A binder for this site on thymidine kinase faces a mixed chemical surface: it must cover aromatic and aliphatic side chains while accommodating the polar backbone and charged groups of the loops around them.

The target sequence is: MTKNNLINPGVLEVICGPMFSGKTFELIHRVEKLKYLEGSKYLFFKPARDTRTKKVKTRFNGIEAGCISVKKADEILDNIDGCDLIAIDETQFFQKNIVEVIEKLLKSDINVIVAGLDLDYRGEPFGVMSNLLAMADHVEKLFATCFHPRCNRKATRTQRLINNKPAHYNDPIFIVEGSGKEIYEARCIRHHIVPGKY

The starting design, a helical minibinder of 87 residues, is: MSIYEQMREFIERGPKNADEEAAQRMRRELRRALESARDEAERFVLEDFLYFVETFIYFLRNDGFLIDSEEMRQEFEHYRRFVARRQ

Predicted starting complex, target first:
Amino acid sequence: MTKNNLINPGVLEVICGPMFSGKTFELIHRVEKLKYLEGSKYLFFKPARDTRTKKVKTRFNGIEAGCISVKKADEILDNIDGCDLIAIDETQFFQKNIVEVIEKLLKSDINVIVAGLDLDYRGEPFGVMSNLLAMADHVEKLFATCFHPRCNRKATRTQRLINNKPAHYNDPIFIVEGSGKEIYEARCIRHHIVPGKY
Amino acid sequence: MSIYEQMREFIERGPKNADEEAAQRMRRELRRALESARDEAERFVLEDFLYFVETFIYFLRNDGFLIDSEEMRQEFEHYRRFVARRQ
């Protein structure tokens, strides 16, 4: 959150990068800076992993923080009374209507920070993240360390491995029970391997 | 003990056996090592691991807020594999 967000709210910031780049902690760290803006109210959202919406509230350094799992992006709008900042994690998993929801928040002078994977394991835009990157007033691309032996390059890709082999371009995006062991690691563009991609 | 040996020792404890005291020590040692590190690639590796340690401290203090136990287990496994491959 920049100095200008305090004066001119309704700013969209995007934190993105591969798995293991620290996106969630960066999201948390930016919201924690609100302890210097007494009276600010913020909420965290993420997509639900099950069919129930859960609301979790905690008090951190005198600031009440909530993490709300939602099934649909529209549910975010139901919980925002008096909020100055909405933080959204795992944003790549929302349907396209998250774009409209975020636009409504911005028009209501609510600042929004989203975190998510910019690229899927094939190195292609992950769902709505390309739209959000285009809308963003500020973008921070985070990096991990390339997993390839003796490589110290910044990792910008998420490498999917199925049974210790690079996942094929046409392998299903979602996990199928009994399909084998799936492992992810961060890699630079040089060492990211997607068989069958052209 | 070198910083890399300390990192290995920390990660080998796992999320169940590493307590906040161990994590705070690891954070302090990483910060000290970063003060003297001159190599950009080395600095990036140390900063990456420091970020992981800070995430773990946050997890311990905020139990399940944004980062649940399964996600933390995956983070430890990632860094265990990372350290093993750089031997």
């Amino acid at each position: 959150m920049t100095k200008n967000n305090l004066i001119n709210p309704g700013v969209l910031e995007v934190i993105c990068g591969p798995m293991f780049s620290g996106k969630t902690f960066e999201l948390i760290h930016r919201v924690e800076k609100l302890k210097y803006l007494e009276g600010s109210k913020y909420l965290f959202f993420k997509p639900a992993r099950d069919t129930r919406t859960k609301k979790v509230k905690t008090r951190f350094n005198g600031i009440e923080a909530g993490c709300i799992s939602v099934k649909k992006a529209d549910e975010i709008l139901d919980n925002i009374d008096g909020c100055d900042l909405i933080a959204i994690d795992e944003t790549q998993f929302f349907q396209k209507n998250i774009v409209e929801v975020i636009e409504k928040l911005l028009k209501s002078d609510i600042n929004v920070i989203v975190a998510g994977l910019d690229l899927d394991y094939r190195g292609e835009p992950f769902g709505v993240m390309s739209n959000l990157l285009a809308m963003a007033d500020h973008v921070e691309k985070l990096f991990a360390t390339c997993f390839h032996p003796r490589c110290n390059r910044k990792a910008t890709r998420t490498q999917r491995l199925i049974n210790n082999k690079p996942a094929h371009y046409n392998d299903p995006i979602f996990i199928v029970e009994g399909s084998g062991k799936e492992i992810y690691e961060a890699r630079c563009i040089r060492h990211h391997i997607v068989p069958g991609k052209y | 003990m070198s910083i890399y040996e300390q990192m290995r020792e920390f990660i080998e404890r796992g999320p169940k056996n590493a307590d906040e005291e161990a994590a705070q020590r690891m954070r302090r040692e990483l910060r000290r090592a970063l003060e003297s590190a001159r190599d950009e690639a080395e600095r990036f590796v140390l900063e990456d691991f420091l970020y992981f340690v800070e995430t773990f401290i946050y997890f311990l203090r905020n139990d399940g807020f944004l980062i649940d136990s399964e996600e933390m287990r995956q983070e430890f496994e990632h860094y265990r594999r990372f350290v093993a491959r750089r031997q």

All structures and changes in binding described here come from computation, not measurement. Each trial modifies the parent sequence, meaning the best design so far, and its swaps are kept only if predicted binding improves. Target residues are labelled as such; all others belong to the binder.

With D48->L and E75->D, predicted binding holds steady versus the parent sequence. In helix 3, D48 hydrogen-bonds to target T145, whereas leucine rests against target S21 and A144 in a shifted pose, so nonpolar contact may offset the lost bond. Either acid at position 75, in helix 4, only grazes target F20.

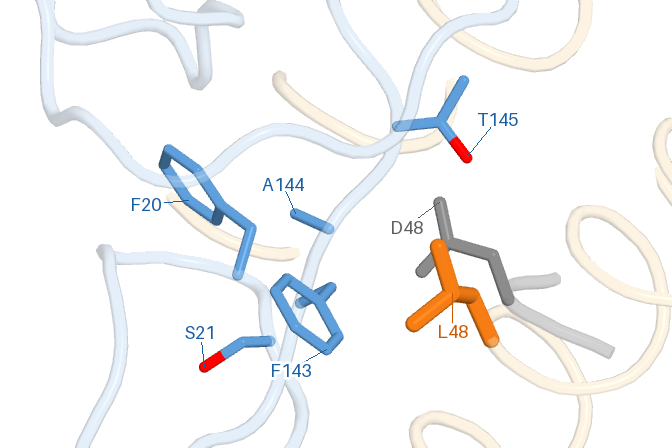
D48->L is shown near target S21, A144 and T145, with the old side chain gray, the new one orange and target residues blue. Each close-up shows one of several predicted models, with close polar atoms joined by dashes; some don't hold up in repeat predictions, and the text doesn't count them.

Y51->A is predicted to render the binder more potent at binding the target. The helix 3 tyrosine lies against target G22, F25 and E26 and hydrogen-bonds to target G22 and E26, while alanine makes no lasting contact. The ring may therefore cost more in crowding than its bonds repay. A51 is carried forward.

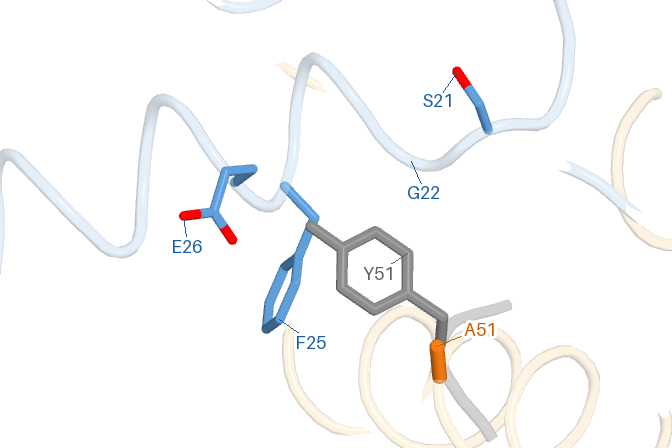
Y51->A is shown beside target G22, F25 and E26.

With F44->R and L66->F, the modelled complex seems more loosely bound. In helix 3, F44 covers target F143, A144, T145 and K154; arginine leaves this patch for target N152. At loop position 66, phenylalanine keeps target I28 but exchanges target F44 and C67 for target T24 and F25. The binder shifts and Y58 loses contacts, for which either swap could be responsible.

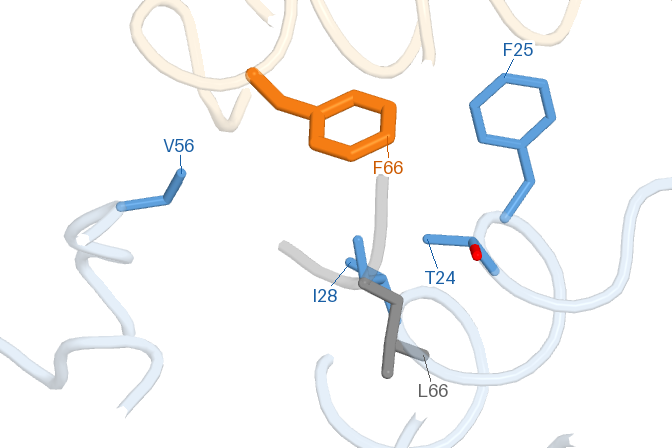
L66->F is shown near target T24, F25 and I28, with the old binder overlaid on the new pose.

D48->N and F82->L together improve predicted binding over the parent sequence. Asparagine bonds to the backbone of target F143 instead of to target T145, plausibly because its amide can donate a hydrogen bond. In helix 4, leucine retains target F147 but releases target T145. The pose adjusts, bringing V45 onto target T145, and A51 and E54 onto target F25. Both swaps are kept, their separate contributions unknown.

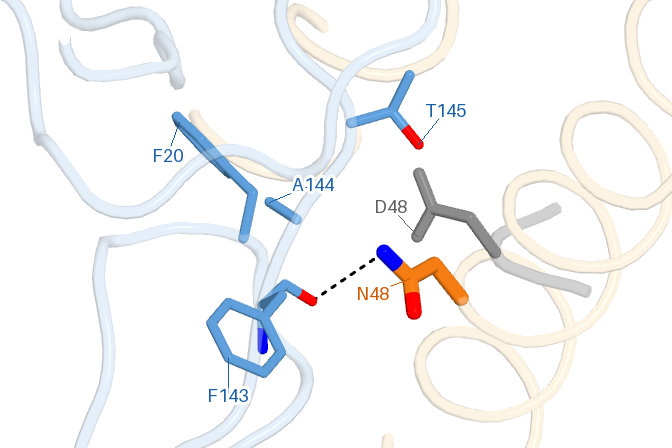
D48->N is shown with target F143, A144 and T145.

A51->E with T55->S is expected to make the binder far less potent. In the parent sequence, A51 touches target F25, while T55, a turn along helix 3, meets target T24 and bonds to the backbone of target F25. The variant cannot be placed reliably, so a crowded charge or the missing threonine methyl are only possible causes.

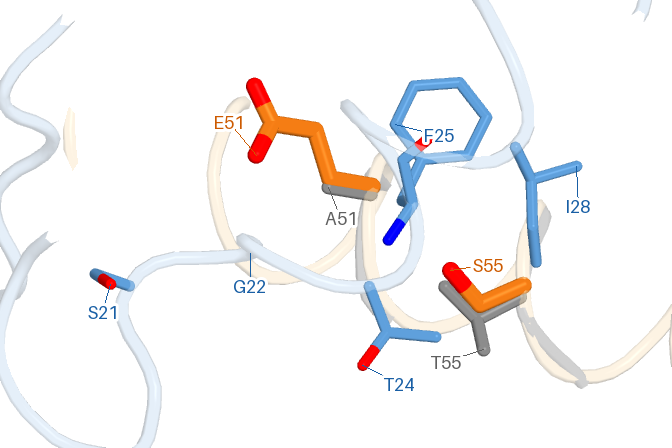
A51->E and T55->S are overlaid on the earlier pose, near target G22, T24 and F25.

With E35->A, the modelled complex seems just as tightly bound. Neither side chain at this helix 2 position engages the target consistently, which probably explains the indifference. E35 stays.

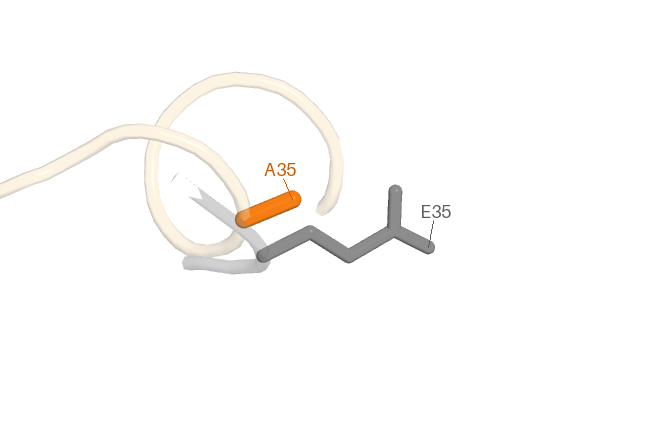
E35->A is shown with no target residue close enough to draw.

With R86->E, predicted binding deteriorates sharply. The arginine at the end of helix 4 only brushes target N152, and glutamate has no stable partner, yet the pose moves and F65 leaves target F44, G66 and C67. Charge reversal may act at longer range, since the neighbouring target loop carries R150 and K154.

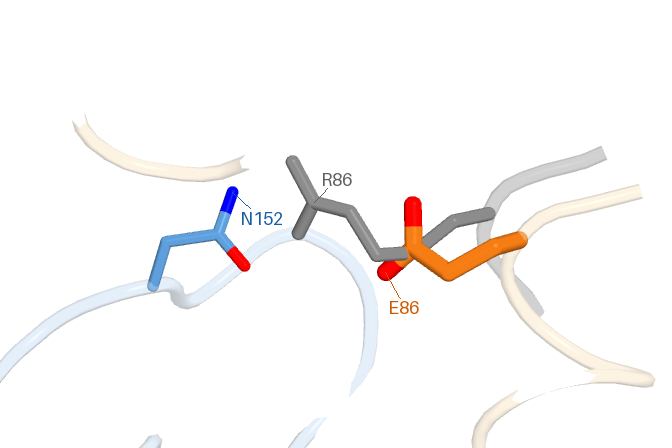
R86->E is shown near target N152.

F65->L with R85->V is predicted to leave the binder less potent. The loop phenylalanine lies on target F44, G66 and C67, none of which leucine holds. In helix 4, valine keeps arginine's contact with target F147 but loses target P149. New bonds from R86 to the target backbone apparently fail to compensate for the shorter side chains.

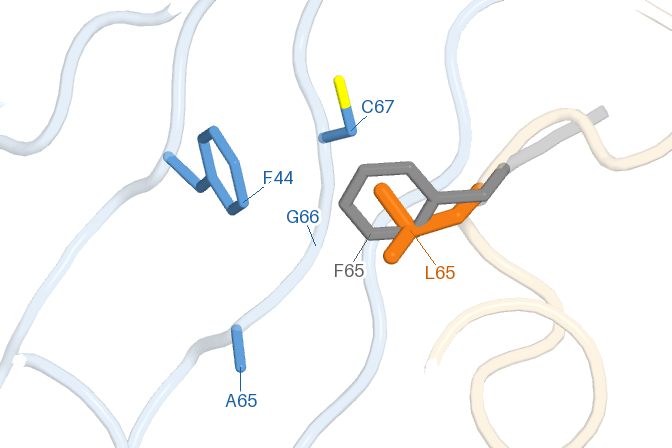
F65->L is shown with target F44, G66 and C67.

With D63->K, the computed complex seems much more loosely bound. This loop aspartate has no steady partner on the target, and lysine scarcely reaches target A65. Nevertheless, the binder shifts, separating T55 from target T24 and F25, and F65 from target F44. The effect looks indirect, perhaps arising from loop shape or charge.

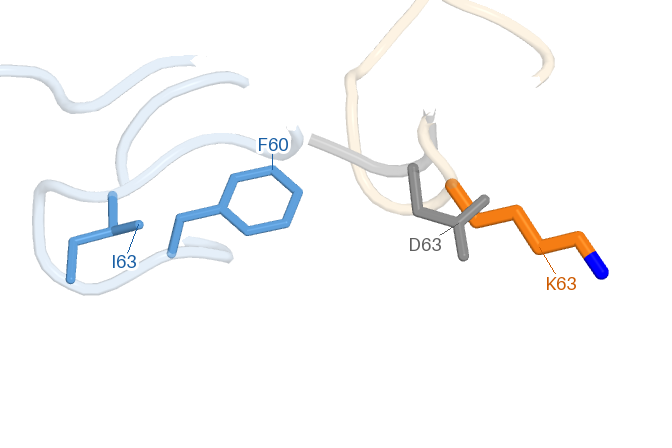
D63->K is shown near target F60 and I63.

Predicted binding falls steeply with F44->V and F59->L. Valine retains target F143 and A144 but misses target T145 and K154, while leucine, further along helix 3, loses target T24. T55 also disengages as the pose moves. Shrinking both side chains may unseat the helix, though neither swap is isolated.

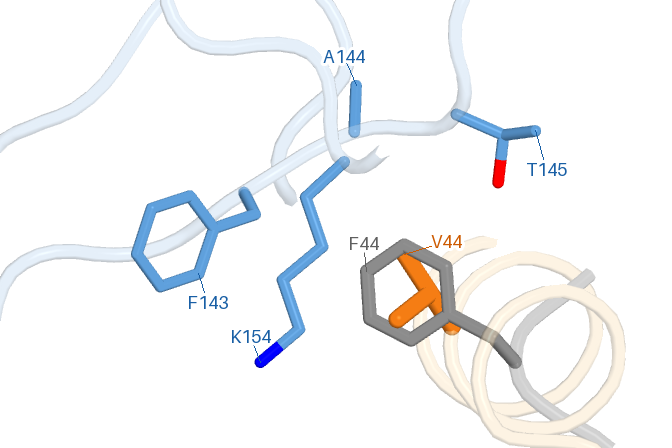
F44->V is shown with target F143, A144, T145 and K154.

A51->S with R81->A is expected to render the binder far less potent. Serine puts a hydroxyl where alanine meets target F25. In helix 4, R81 lies along target F147 and forms a salt bridge with target E185, which alanine cannot do. No dependable pose emerges to distinguish these explanations.

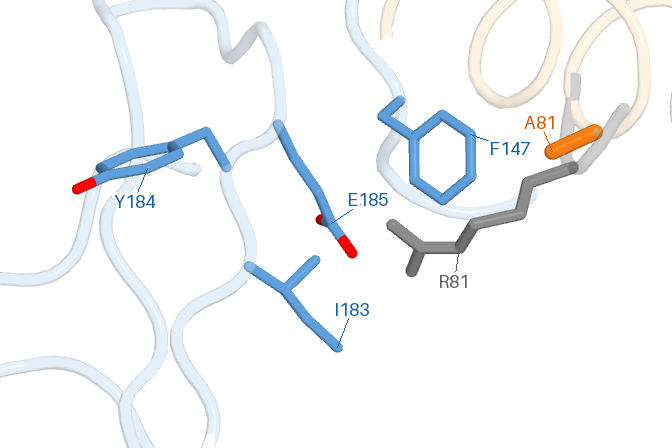
R81->A is shown with target F147, I183 and E185.

With R86->W, the modelled complex seems more loosely bound. Tryptophan, like arginine, only skims target N152, but the binder moves, parting F65 from target F44 and R85 from target P149. Aromatic bulk appears to be no substitute for positive charge here.

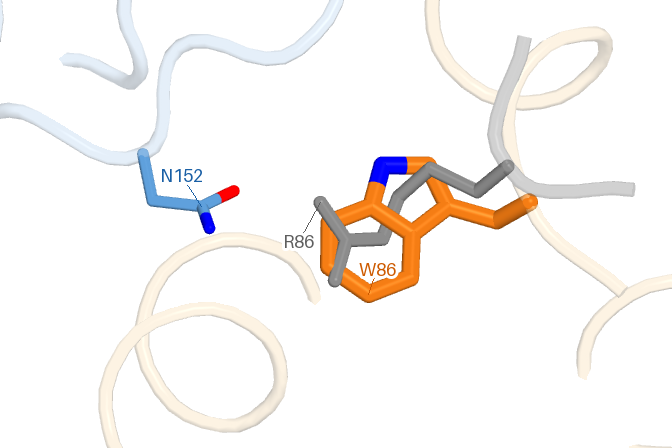
R86->W is shown beside target N152.

With A51->F, predicted binding deteriorates greatly. Alanine fits against target F25, whereas the phenylalanine variant has no reliable placement. Together with the gain on removing tyrosine, this suggests too little room for a ring.

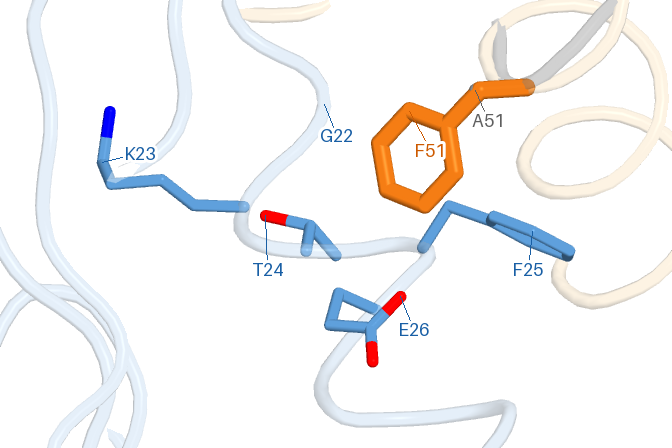
A51->F is overlaid on the earlier pose, near target G22, F25 and E26.

F59->R with R86->L is predicted to make the binder much less potent. Phenylalanine's packing against target T24 gives way to glancing contacts with target T24 and D89, and L86 finds no steady partner. In the altered pose, A41 loses target N152, and F44 loses target F143 and K154. Charging a packing position and neutralizing the helix end may both contribute.

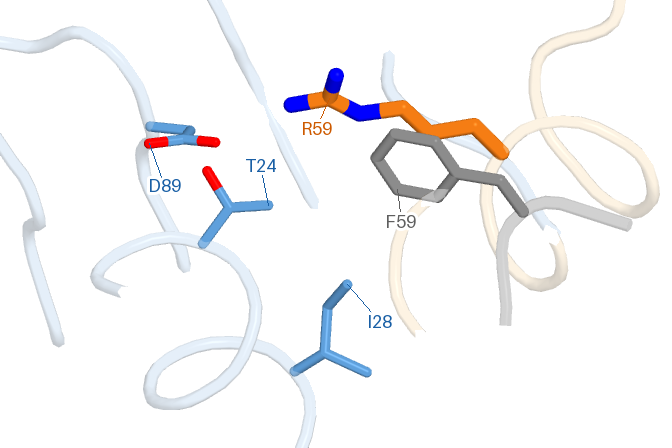
F59->R is shown with target T24, I28 and D89.

With D63->N and E71->P, the computed complex seems far more loosely bound, and its arrangement is uncertain. Proline removes the salt bridge from E71 to target R49 and may distort helix 4. Asparagine removes the charge at position 63, so the loss cannot be assigned to proline alone.

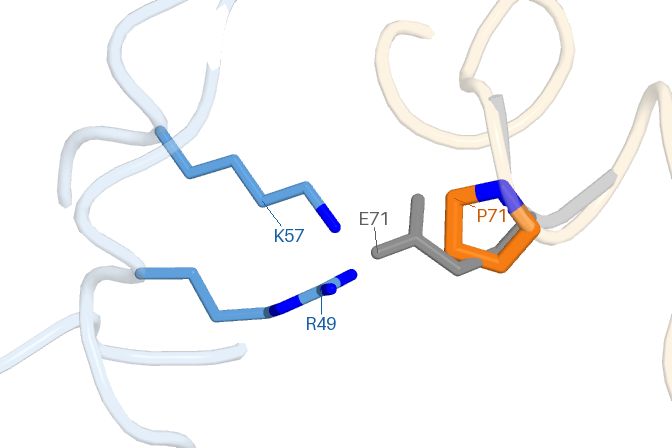
E71->P is overlaid on the earlier pose, near target R49 and K57.

D63->L greatly weakens predicted binding. Leucine gains only a faint contact with target I28, while the binder shifts, pulling V45 off target T145, and A51 and E54 off target F25. New contacts from N48, F59 and M72 do not rescue it. As with lysine, the result suggests that aspartate supports the loop's conformation.

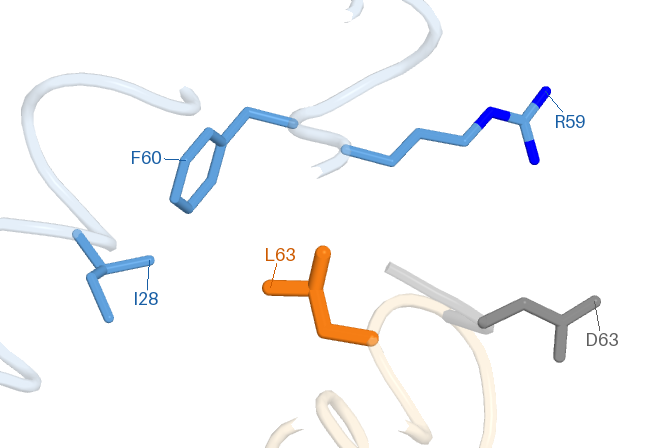
D63->L is shown near target I28, R59 and F60, with the old binder overlaid on the new pose.

F44->L with R86->K is predicted to render the binder more potent. Leucine keeps target A144 and T145 while giving up target F143 and K154, and N48 gains contact with target S21. Lysine has no lasting contact but preserves the positive charge. Leucine may let helix 3 settle better, although the swaps are not tested separately. Both are kept.

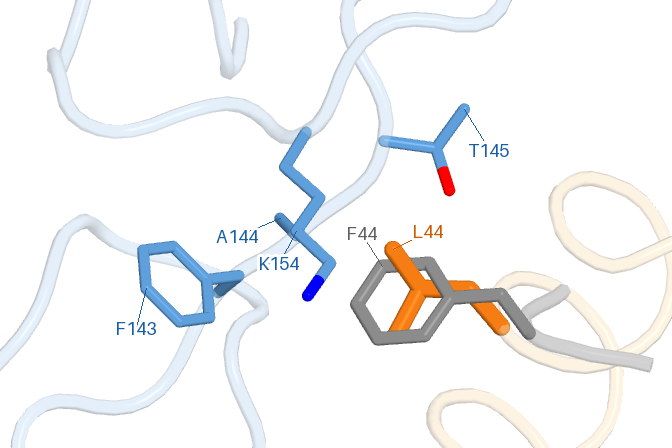
F44->L is shown with target F143, A144, T145 and K154.

The best design combines F44->L, D48->N, Y51->A, F82->L and R86->K. Its interface is modelled with confidence, and it is predicted to bind far better than the starting design.

Its sequence is: MSIYEQMREFIERGPKNADEEAAQRMRRELRRALESARDEAERLVLENFLAFVETFIYFLRNDGFLIDSEEMRQEFEHYRRLVARKQ

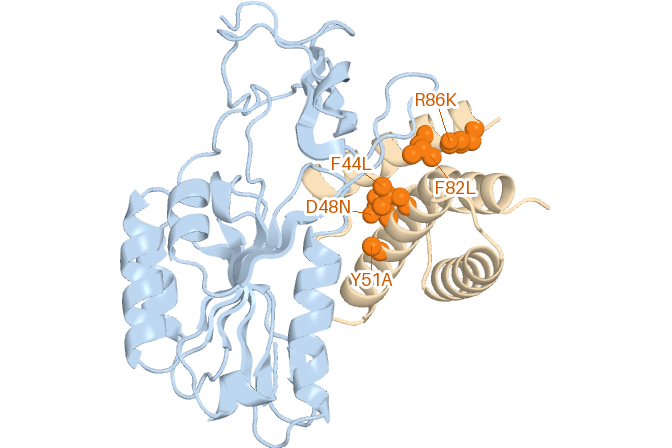
The whole final complex is shown with the target pale blue, the binder pale orange and side chains that differ from the start as orange spheres.

The predictions favor an interface carried by helices 3 and 4. On helix 3, they favor leucine at 44 against target A144 and T145, a neutral amide at 48 for the backbone of target F143, and a small alanine at 51 against target F25; only the last is supported by single swaps. T55 and aromatic F59 cover target T24, while Y58 meets target I28, E32 and F44. On helix 4, acidic E71 and basic R81 complement target R49 and E185, H78 rests on target F20, and the long side chains of R81 and R85 lie against target F147. Despite little direct contact, the predictions also favor aspartate at 63 and a positive charge at 86. They argue against rings at 51, lysine or leucine at 63, and acidic or aromatic residues at 86, and, less certainly because the swaps are paired, against arginine or valine at 44 and smaller side chains at 55, 59, 65, 81 and 85.